Interviewer: This site on ubiquitin conjugation factor E4 A, from Protostomia, is mostly loops, where charged side chains and exposed backbone lie beside hydrophobic patches. How does an antibody Fv satisfy both kinds of chemistry?

The target is: MDPPDEFLDPIMSSLMMDPVVLPSSRITVDRSTIARHLLSDQSDPFNRSPLTMDQVKRDVELKAKIDAWIKEKREEHAAKLSSEEVKSTAD

The starting Fv is: VH: EVQLQESGAELMKPGASVKISCKATGYKIKYFATEWIKQRPGHSLEWIGEIGPKPGEAYYNEKVKGKVTFTADASSNTAYMQLSSLTSEDSAVYYCARYHFDDDYWGQGTTLTVSS VL: DIELTQSPATLSVTPGDSVSLSCRASQSVSRYLHWYQQKSHESPRLLIKYASKRLSGIPSRFSGSGSGTDFTLSINSVETEDFGVYFCQQSKERPLTFGGGTKLDIK

Here is the predicted structure of the unmutated complex.
């Protein structure tokens, strides 16, 4: 699966399952990524400003886009498997 | 590879306006904030401000209030800083930068000279 | 605004010497202090973040220490590639501010 770059965590390069906005840098990352970073540094990793976990806010718009994209790709895959199964039984 | 390429040196007259560009390659600027830093010859670095990834989100150093405007164009992947009402105090090298978790990415700098 | 005062302004040394560069903040910045190196005609390069955390690829002869208002960048056995200007920068609050710099010159 090859997600659009805008759905990838800019630090981990993995699909963001729970995107959150960092208030100082305004960059969106996965919640798990920033939670792990804050265990080491109490800061925004992109401008080094102070940051605590209670200051991040969910990016609900991006989450909705990611969820819709995931659903679309699952439906495309299921349709492909059904088509291949019908073709195989016909032969 | 991430790269920031700034526009070339500018020679301007007092009172004019100039727009410095910062073209990004290796990432999409609409997903990251862009920082702007000023350095006058023989002086330290001065943070001018930043433009966020979302439209209309910019933060300015109070010292440049009314002097500087940040914009960005996602289709050309380029950030811009406009300086107005130029004076000799605006003569400097101007950097764009993108901070990252482990390192920074900086443009090569744009030299602005303001003289009669 | 938080003022950062660096000393000395210039430090002349021979390769192999060990040196310490000072940065003092006008108010506490906790550990939100960072060190940059700038060589002639180049963009700044981040060396140390959060007072003491050396970036990947930075030689181990560079180290940082301090918290609150007093910070030190140490260079153990200076090499010819280390000559340039060193700036401290705080990220405790906006506006971000830089120190005036310490120039490390060859003696």
């Amino acid at each position: 699966m090859d997600p659009p770059d805008e759905f990838l965590d800019p630090i981990m390069s993995s699909l963001m399952m729970d995107p959150v906005v960092l208030p100082s840098s305004r960059i969106t990352v996965d919640r798990s990524t920033i939670a792990r970073h804050l265990l080491s540094d109490q800061s925004d990793p992109f401008n080094r400003s102070p940051l605590t976990m209670d200051q991040v806010k969910r990016d609900v718009e991006l989450k909705a886009k990611i969820d819709a994209w995931i659903k679309e790709k699952r439906e495309e895959h299921a349709a492909k498997l059904s088509s291949e199964e019908v073709k195989s039984t016909a032969d | 590879e991430v790269q920031l390429q700034e526009s070339g040196a500018e020679l301007m007259k007092p009172g004019a306006s100039v727009k410095i560009s910062c073209k990004a390659t290796g990432y999409k600027i609409k997903y990251f904030a862009t920082e702007w830093i000023k350095q006058r010859p023989g002086h330290s670095l001065e943070w001018i401000g930043e433009i966020g990834p979302k439209p209309g989100e910019a933060y300015y150093n109070e010292k440049v209030k009314g002097k500087v405007t940040f914009t960005a164009d996602a289709s050309s992947n380029t950030a811009y800083m406009q300086l107005s009402s130029l004076t000799s105090e605006d003569s400097a090298v101007y950097y764009c930068a993108r901070y990252h978790f482990d390192d920074d990415y900086w443009g090569q700098g744009t030299t602005l000279t303001v003289s009669s | 605004d938080i003022e950062l005062t660096q000393s000395p302004a210039t430090l002349s040394v021979t390769p192999g010497d060990s040196v310490s560069l000072s940065c003092r903040a006008s108010q506490s910045v906790s550990r939100y202090l960072h060190w940059y190196q700038q060589k002639s005609h180049e963009s700044p390069r981040l060396l140390i973040k959060y007072a003491s955390k050396r970036l990947s690829g930075i030689p181990s002869r560079f180290s940082g220490s301090g918290s609150g208002t007093d910070f030190t960048l140490s260079i153990n056995s200076v090499e010819t590639e280390d000559f340039g200007v060193y700036f401290c920068q705080q990220s405790k609050e906006r506006p971000l501010t830089f120190g005036g710099g310490t120039k490390l010159d060859i003696k």

Designer: Every structure and outcome here is a computational prediction, not an assay result. Binder residues are marked heavy or light and numbered sequentially along each chain; unmarked residues are the target's. The template is the best design so far.

Interviewer: Heavy F101 in CDR-H3 rests against I11, H37 and P45. Light R94 in CDR-L3 hydrogen-bonds to the S24 backbone, near the like-charged R26. Would you expect heavy F101Y + light R94Y to destabilise the complex?

Designer: Yes, it is predicted to be destabilised. Heavy Y101 gains a backbone hydrogen bond with P45 but loses H37, while light Y94 trades S24 for N47. Either loss could matter.

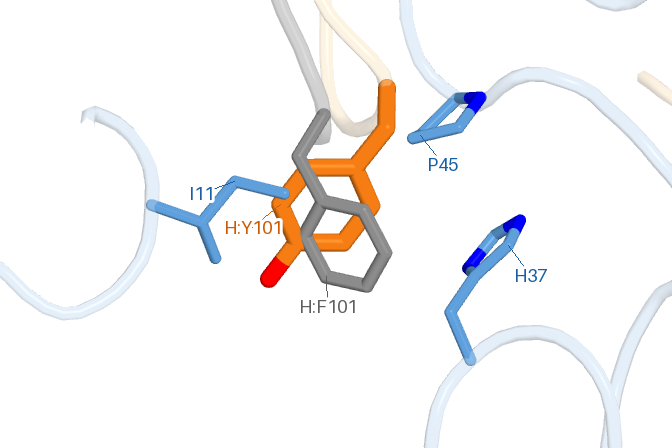
Heavy F101Y beside target I11, H37 and P45, with the old side chain gray, the new orange and the target blue. The close-ups each come from a single predicted structure, whose polar contacts are dashed; the discussion ignores those that don't recur across predictions.

Interviewer: Heavy G52 in CDR-H2 only grazes R26. Would heavy G52L + heavy F101L + light R94K strengthen the grip?

Designer: Yes, predicted binding strengthens, and this becomes the template. Heavy L52 lies against R26, heavy L101 keeps H37 and P45 while adding a backbone bond, and light K94 retains S24. Better packing may help, but no substitution earns individual credit.

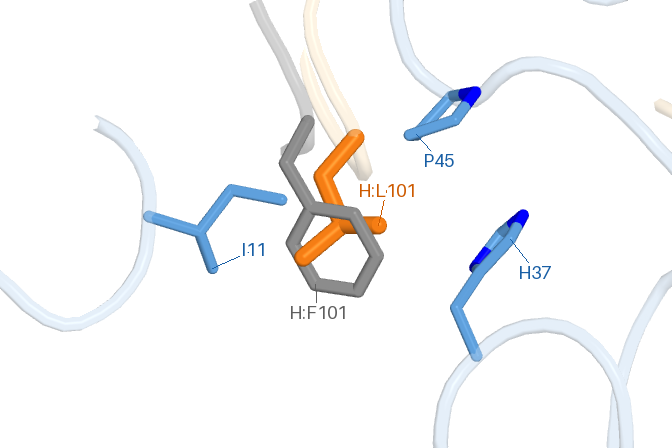
Heavy F101L beside target I11, H37 and P45.

Interviewer: Heavy L101S + light K94L alters those partners of H37, P45 and S24. Is this variant worse than the template?

Designer: Yes, it is predicted to be far worse. Heavy S101 keeps P45 but loses H37, and light L94 finds no lasting partner. Lost packing and hydrogen bonding may both contribute.

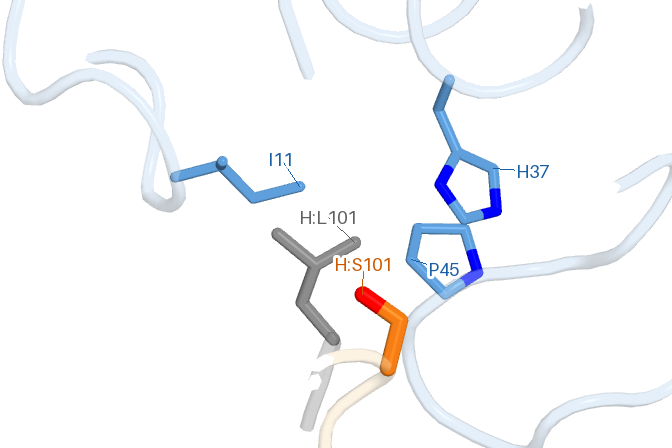
Heavy L101S beside target I11, H37 and P45.

Interviewer: Heavy A33 in CDR-H1 brushes S25 and I27, and heavy E50 in CDR-H2 scarcely reaches S24. Describe the predicted consequence of heavy A33Y + heavy E50L.

Designer: Decline. Heavy Y33 meets S25, but heavy L50 makes no steady contact, heavy P53 loses I27 and light K94 loses its S24 bond. Perhaps the pair displaces its neighbours.

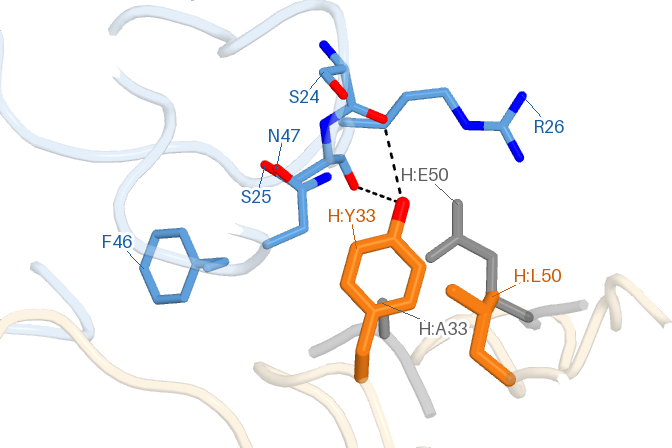
Heavy A33Y + heavy E50L among target S24, S25, R26, F46 and N47.

Interviewer: Light Y32 in CDR-L1 hydrogen-bonds to the Q42 backbone and leans on S49 and P50. What's the binding outcome of light Y32I?

Designer: A large predicted reduction, with no reliable pose to inspect. Isoleucine lacks both the ring and the hydroxyl, which may explain it.

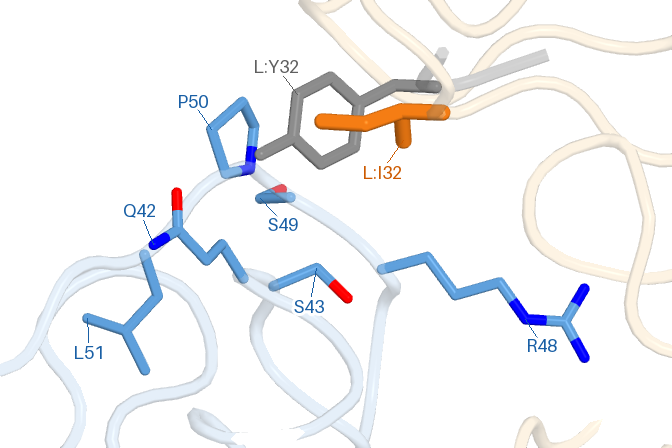
Light Y32I near target Q42, S49 and P50.

Interviewer: True or false: heavy A33L, replacing the alanine that skims S25 and I27, makes a weaker binder.

Designer: False, it is predicted to be stronger and becomes the template. The leucine contacts S25, F46 and N47, probably filling space that alanine leaves empty.

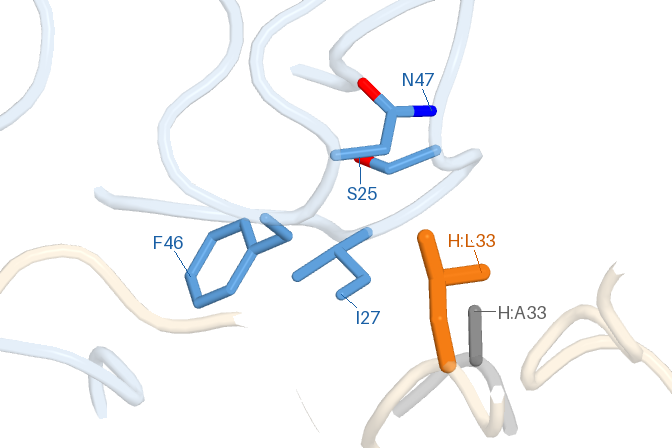
Heavy A33L among target S25, I27, F46 and N47.

Interviewer: Heavy Y59 in CDR-H2 grazes P23 and S24, and light Y32 holds Q42 and P50. Light Y50 in CDR-L2 covers D41, S43 and R48, hydrogen-bonding to S43. Would you expect heavy Y59F + light Y32K + light Y50K to destabilise the complex?

Designer: Yes, severely, in the prediction, and no trustworthy pose emerges. Flexible, charged lysines probably cannot replace flat rings here, though the effects aren't separated.

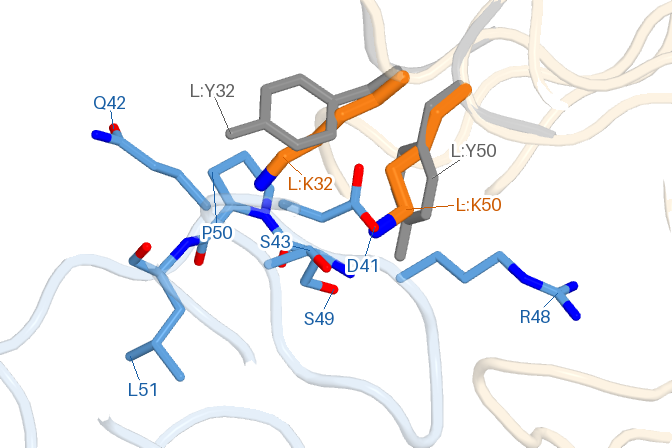
Light Y50K + light Y32K laid onto the earlier design's pose, near target D41, Q42, S43, R48 and P50.

Interviewer: Would light Y32D, putting an acid where tyrosine meets Q42 and P50, strengthen the grip?

Designer: No, the predicted grip weakens greatly, and the pose is uncertain. Aspartate is probably too short and polar to cover the proline.

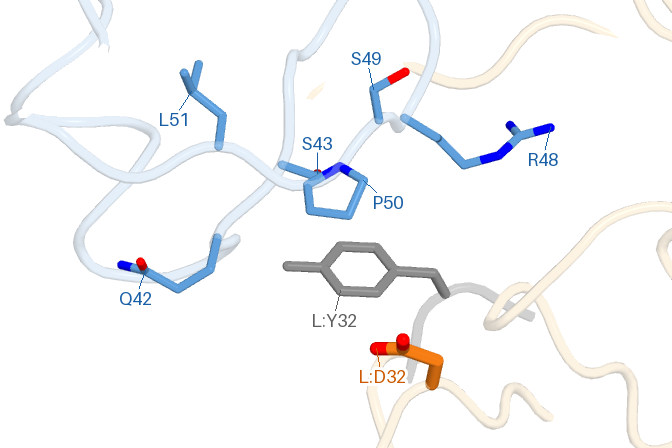
Light Y32D near target Q42 and P50.

Interviewer: Heavy Y31 in CDR-H1 lies against D5 and E6. Light S91 in CDR-L3 touches R48 and hydrogen-bonds to its backbone. Is heavy Y31R + light S91T worse than the template?

Designer: No, it is predicted to be better, and both are carried forward. Heavy R31 hydrogen-bonds to the D5 and L8 backbones, while light T91 preserves serine's contacts. Arginine's reach and hydrogen-bond donors suit exposed carbonyls, but either substitution could be responsible.

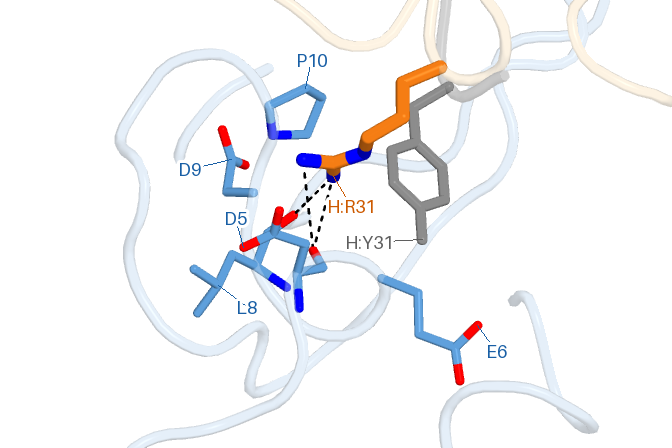
Heavy Y31R beside target D5, E6 and L8.

Interviewer: Heavy E57 in CDR-H2 forms a salt bridge with R26, heavy Y99 in CDR-H3 contacts N47 and R48, and light K92 in CDR-L3 skims P50. A verdict on the predicted effect of heavy E57D + heavy Y99I + light K92Y?

Designer: None. Heavy D57 keeps the bridge, heavy I99 adds F46 and light Y92 settles against P50. The extra contacts bring no evident gain, so the template stays.

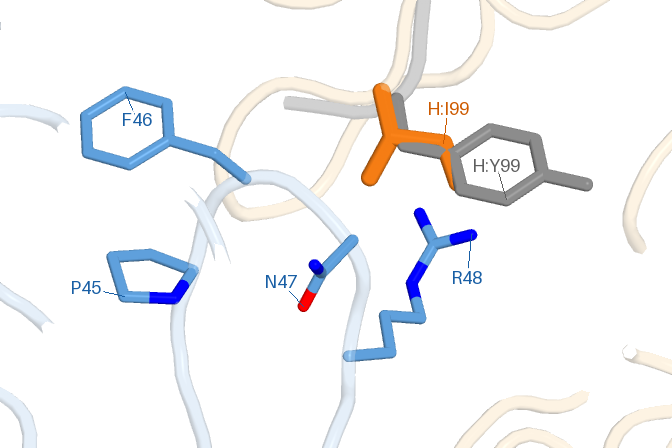
Heavy Y99I beside target P45, F46, N47 and R48.

Interviewer: Heavy D104 in CDR-H3 forms a salt bridge with R48. What's the outcome of heavy D104K?

Designer: A large reduction in predicted binding. The lysine has no stable contact, and gains nearby don't compensate. The charge reversal probably leaves R48 enclosed without a counter-charge.

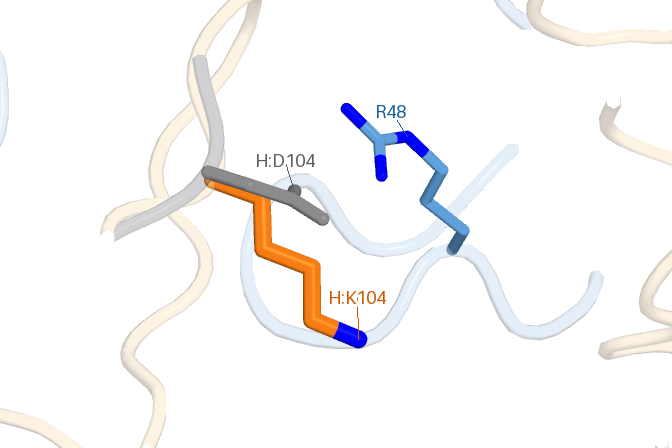
Heavy D104K beside target R48.

Interviewer: Light H34 in CDR-L1 touches R48. Light K53 in CDR-L2 hydrogen-bonds to S40 and bridges to D41. True or false: light H34E + light K53N weakens binding.

Designer: False; predicted binding barely shifts, and the template stays. Light E34 and heavy E35 bridge to R48 as heavy D104 lets go. Light N53 keeps the S40 backbone, while light K49 takes over D41. The exchanged charge partners seem to balance.

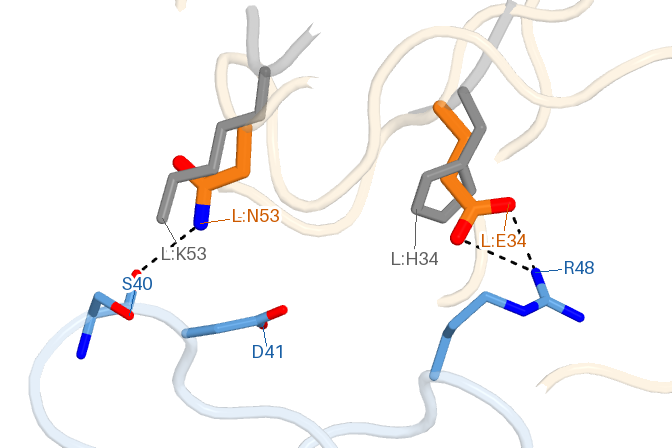
Light H34E + light K53N near target S40, D41 and R48.

Interviewer: Light R31 in CDR-L1 hardly reaches Q42, which light Y32 holds along with P50. Would you expect light R31Q + light Y32W to destabilise the complex?

Designer: No, computed stability stays about the same, and neither is kept. Tryptophan loses the hydrogen bond but still covers Q42 and P50, suggesting that the ring matters more than the hydroxyl.

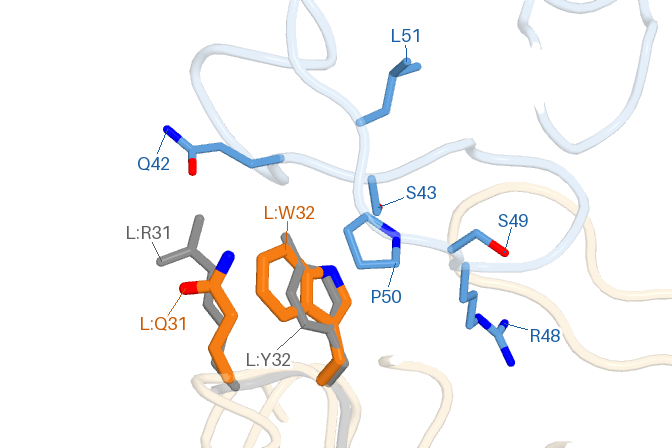
Light R31Q + light Y32W near target Q42 and P50.

Interviewer: Heavy L33 now contacts S25, I27 and N47, and light T91 holds R48. Would reverting them, with heavy L33A + light T91S, strengthen the grip?

Designer: No, the predicted grip weakens. Serine keeps the R48 contacts, whereas alanine only brushes S25 and I27. Lost leucine packing is the likelier cause, given its earlier benefit alone.

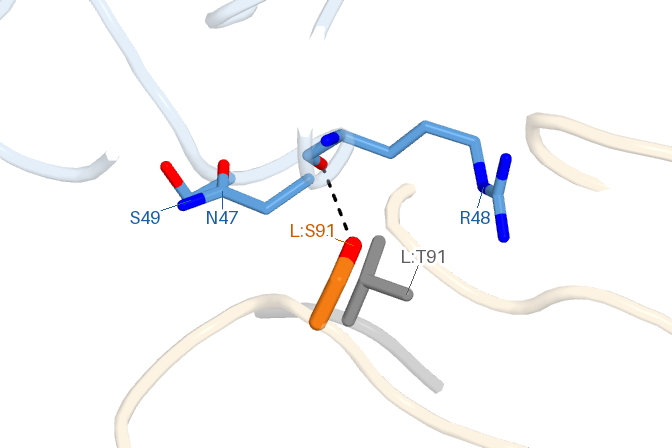
Light T91S beside target N47, R48 and S49.

Interviewer: Light Y32E + light K53S replaces the ring on Q42 and P50 and the lysine on S40 and D41. Is it worse than the template?

Designer: Yes, far worse by prediction. The glutamate merely skims the loop and the serine has no steady partner. Losing the ring could suffice, though the lysine's bonds may count too.

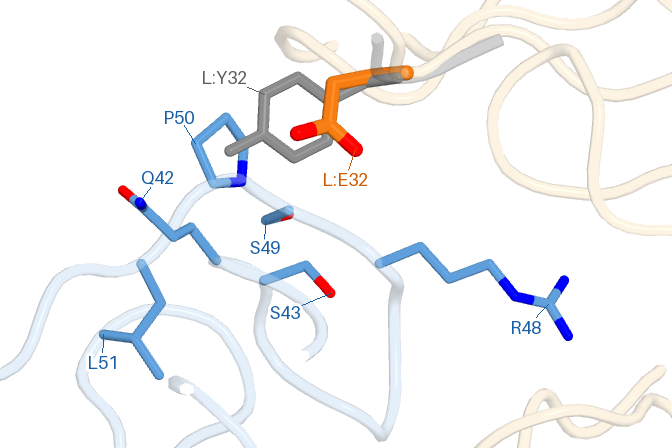
Light Y32E near target Q42, S43, R48 and P50.

Interviewer: Light R31 grazes Q42, and light T91 bonds to the R48 backbone. What's predicted for light R31Q + light T91E?

Designer: Decline, and a steep one, without a dependable pose. Light R31Q appears in an earlier neutral variant, so suspicion falls on glutamate, perhaps too long and unable to donate threonine's hydrogen bond.

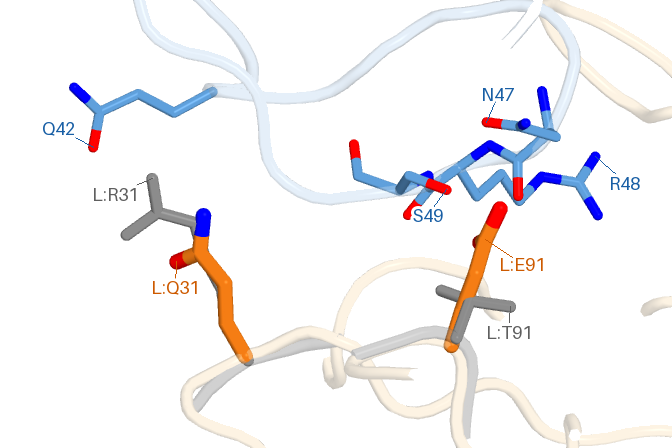
Light R31Q + light T91E laid onto the earlier design's pose, near target Q42 and R48.

Interviewer: What's the outcome of light Y32R + light T91P, changing the partners of Q42, P50 and the R48 backbone?

Designer: A large predicted reduction. The binder adopts a different pose, with light R32 bridging to D41 and light P91 hardly meeting R48. Removing both ring and hydroxyl probably unseats the light chain.

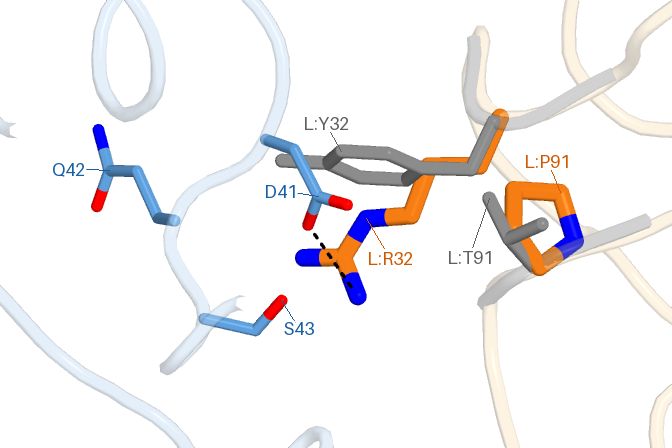
Light Y32R + light T91P near target D41, Q42 and S43, with the old binder laid onto the new pose.

Interviewer: Heavy K54 in CDR-H2 sits near the like-charged R26, and heavy Y99 contacts N47 and R48. True or false: heavy K54V + heavy Y99F weakens binding.

Designer: False; predicted binding hardly moves, so the template stays. Heavy V54 has no steady contact, and heavy F99 only brushes P45, F46 and R48. Relief from repulsion may offset looser packing.

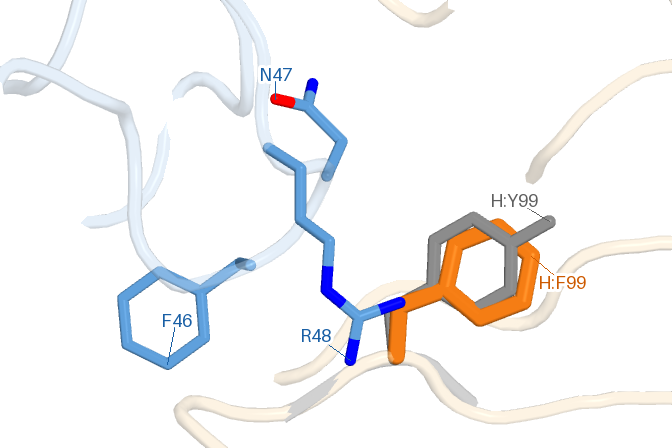
Heavy Y99F beside target F46, N47 and R48.

Interviewer: Which design is best overall?

Designer: The one carrying heavy Y31R + heavy A33L + heavy G52L + heavy F101L + light S91T + light R94K. It is predicted to bind far better than the start, with a confidently modelled interface.

Its sequence is: VH: EVQLQESGAELMKPGASVKISCKATGYKIKRFLTEWIKQRPGHSLEWIGEILPKPGEAYYNEKVKGKVTFTADASSNTAYMQLSSLTSEDSAVYYCARYHLDDDYWGQGTTLTVSS VL: DIELTQSPATLSVTPGDSVSLSCRASQSVSRYLHWYQQKSHESPRLLIKYASKRLSGIPSRFSGSGSGTDFTLSINSVETEDFGVYFCQQTKEKPLTFGGGTKLDIK

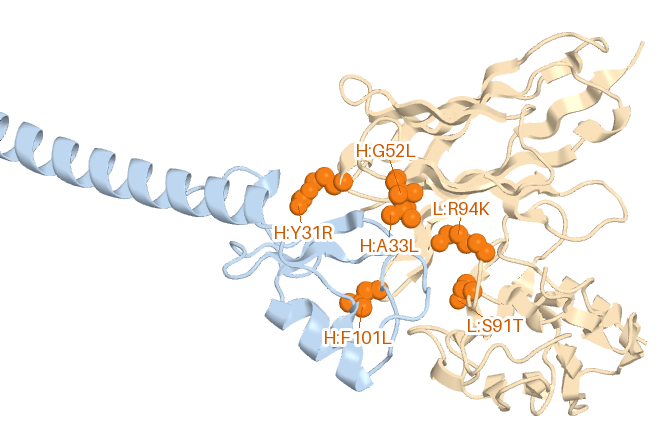
The final complex, with the target pale blue, the binder pale orange and side chains that differ from the start as orange spheres.

Interviewer: So what does this target want from a binder?

Designer: The predictions favor a close hold on the loop from D41 to P50. That means an aromatic ring at light 32 against Q42 and P50, a small hydroxyl side chain at light 91 for the R48 backbone, and an acid for R48's charge, supplied by heavy D104 or possibly a neighbour. Light Y50 and light K53 complete that hold, though neither is changed alone.

They also favor leucine at heavy 33, the clearest single gain. Leucines at heavy 52 and 101, arginine at heavy 31 and lysine at light 94 are supported only in combinations. They disfavor charged or aliphatic residues at light 32 and a positive charge at heavy 104, and probably glutamate or proline at light 91. Extra contacts alone do not ensure better predicted binding.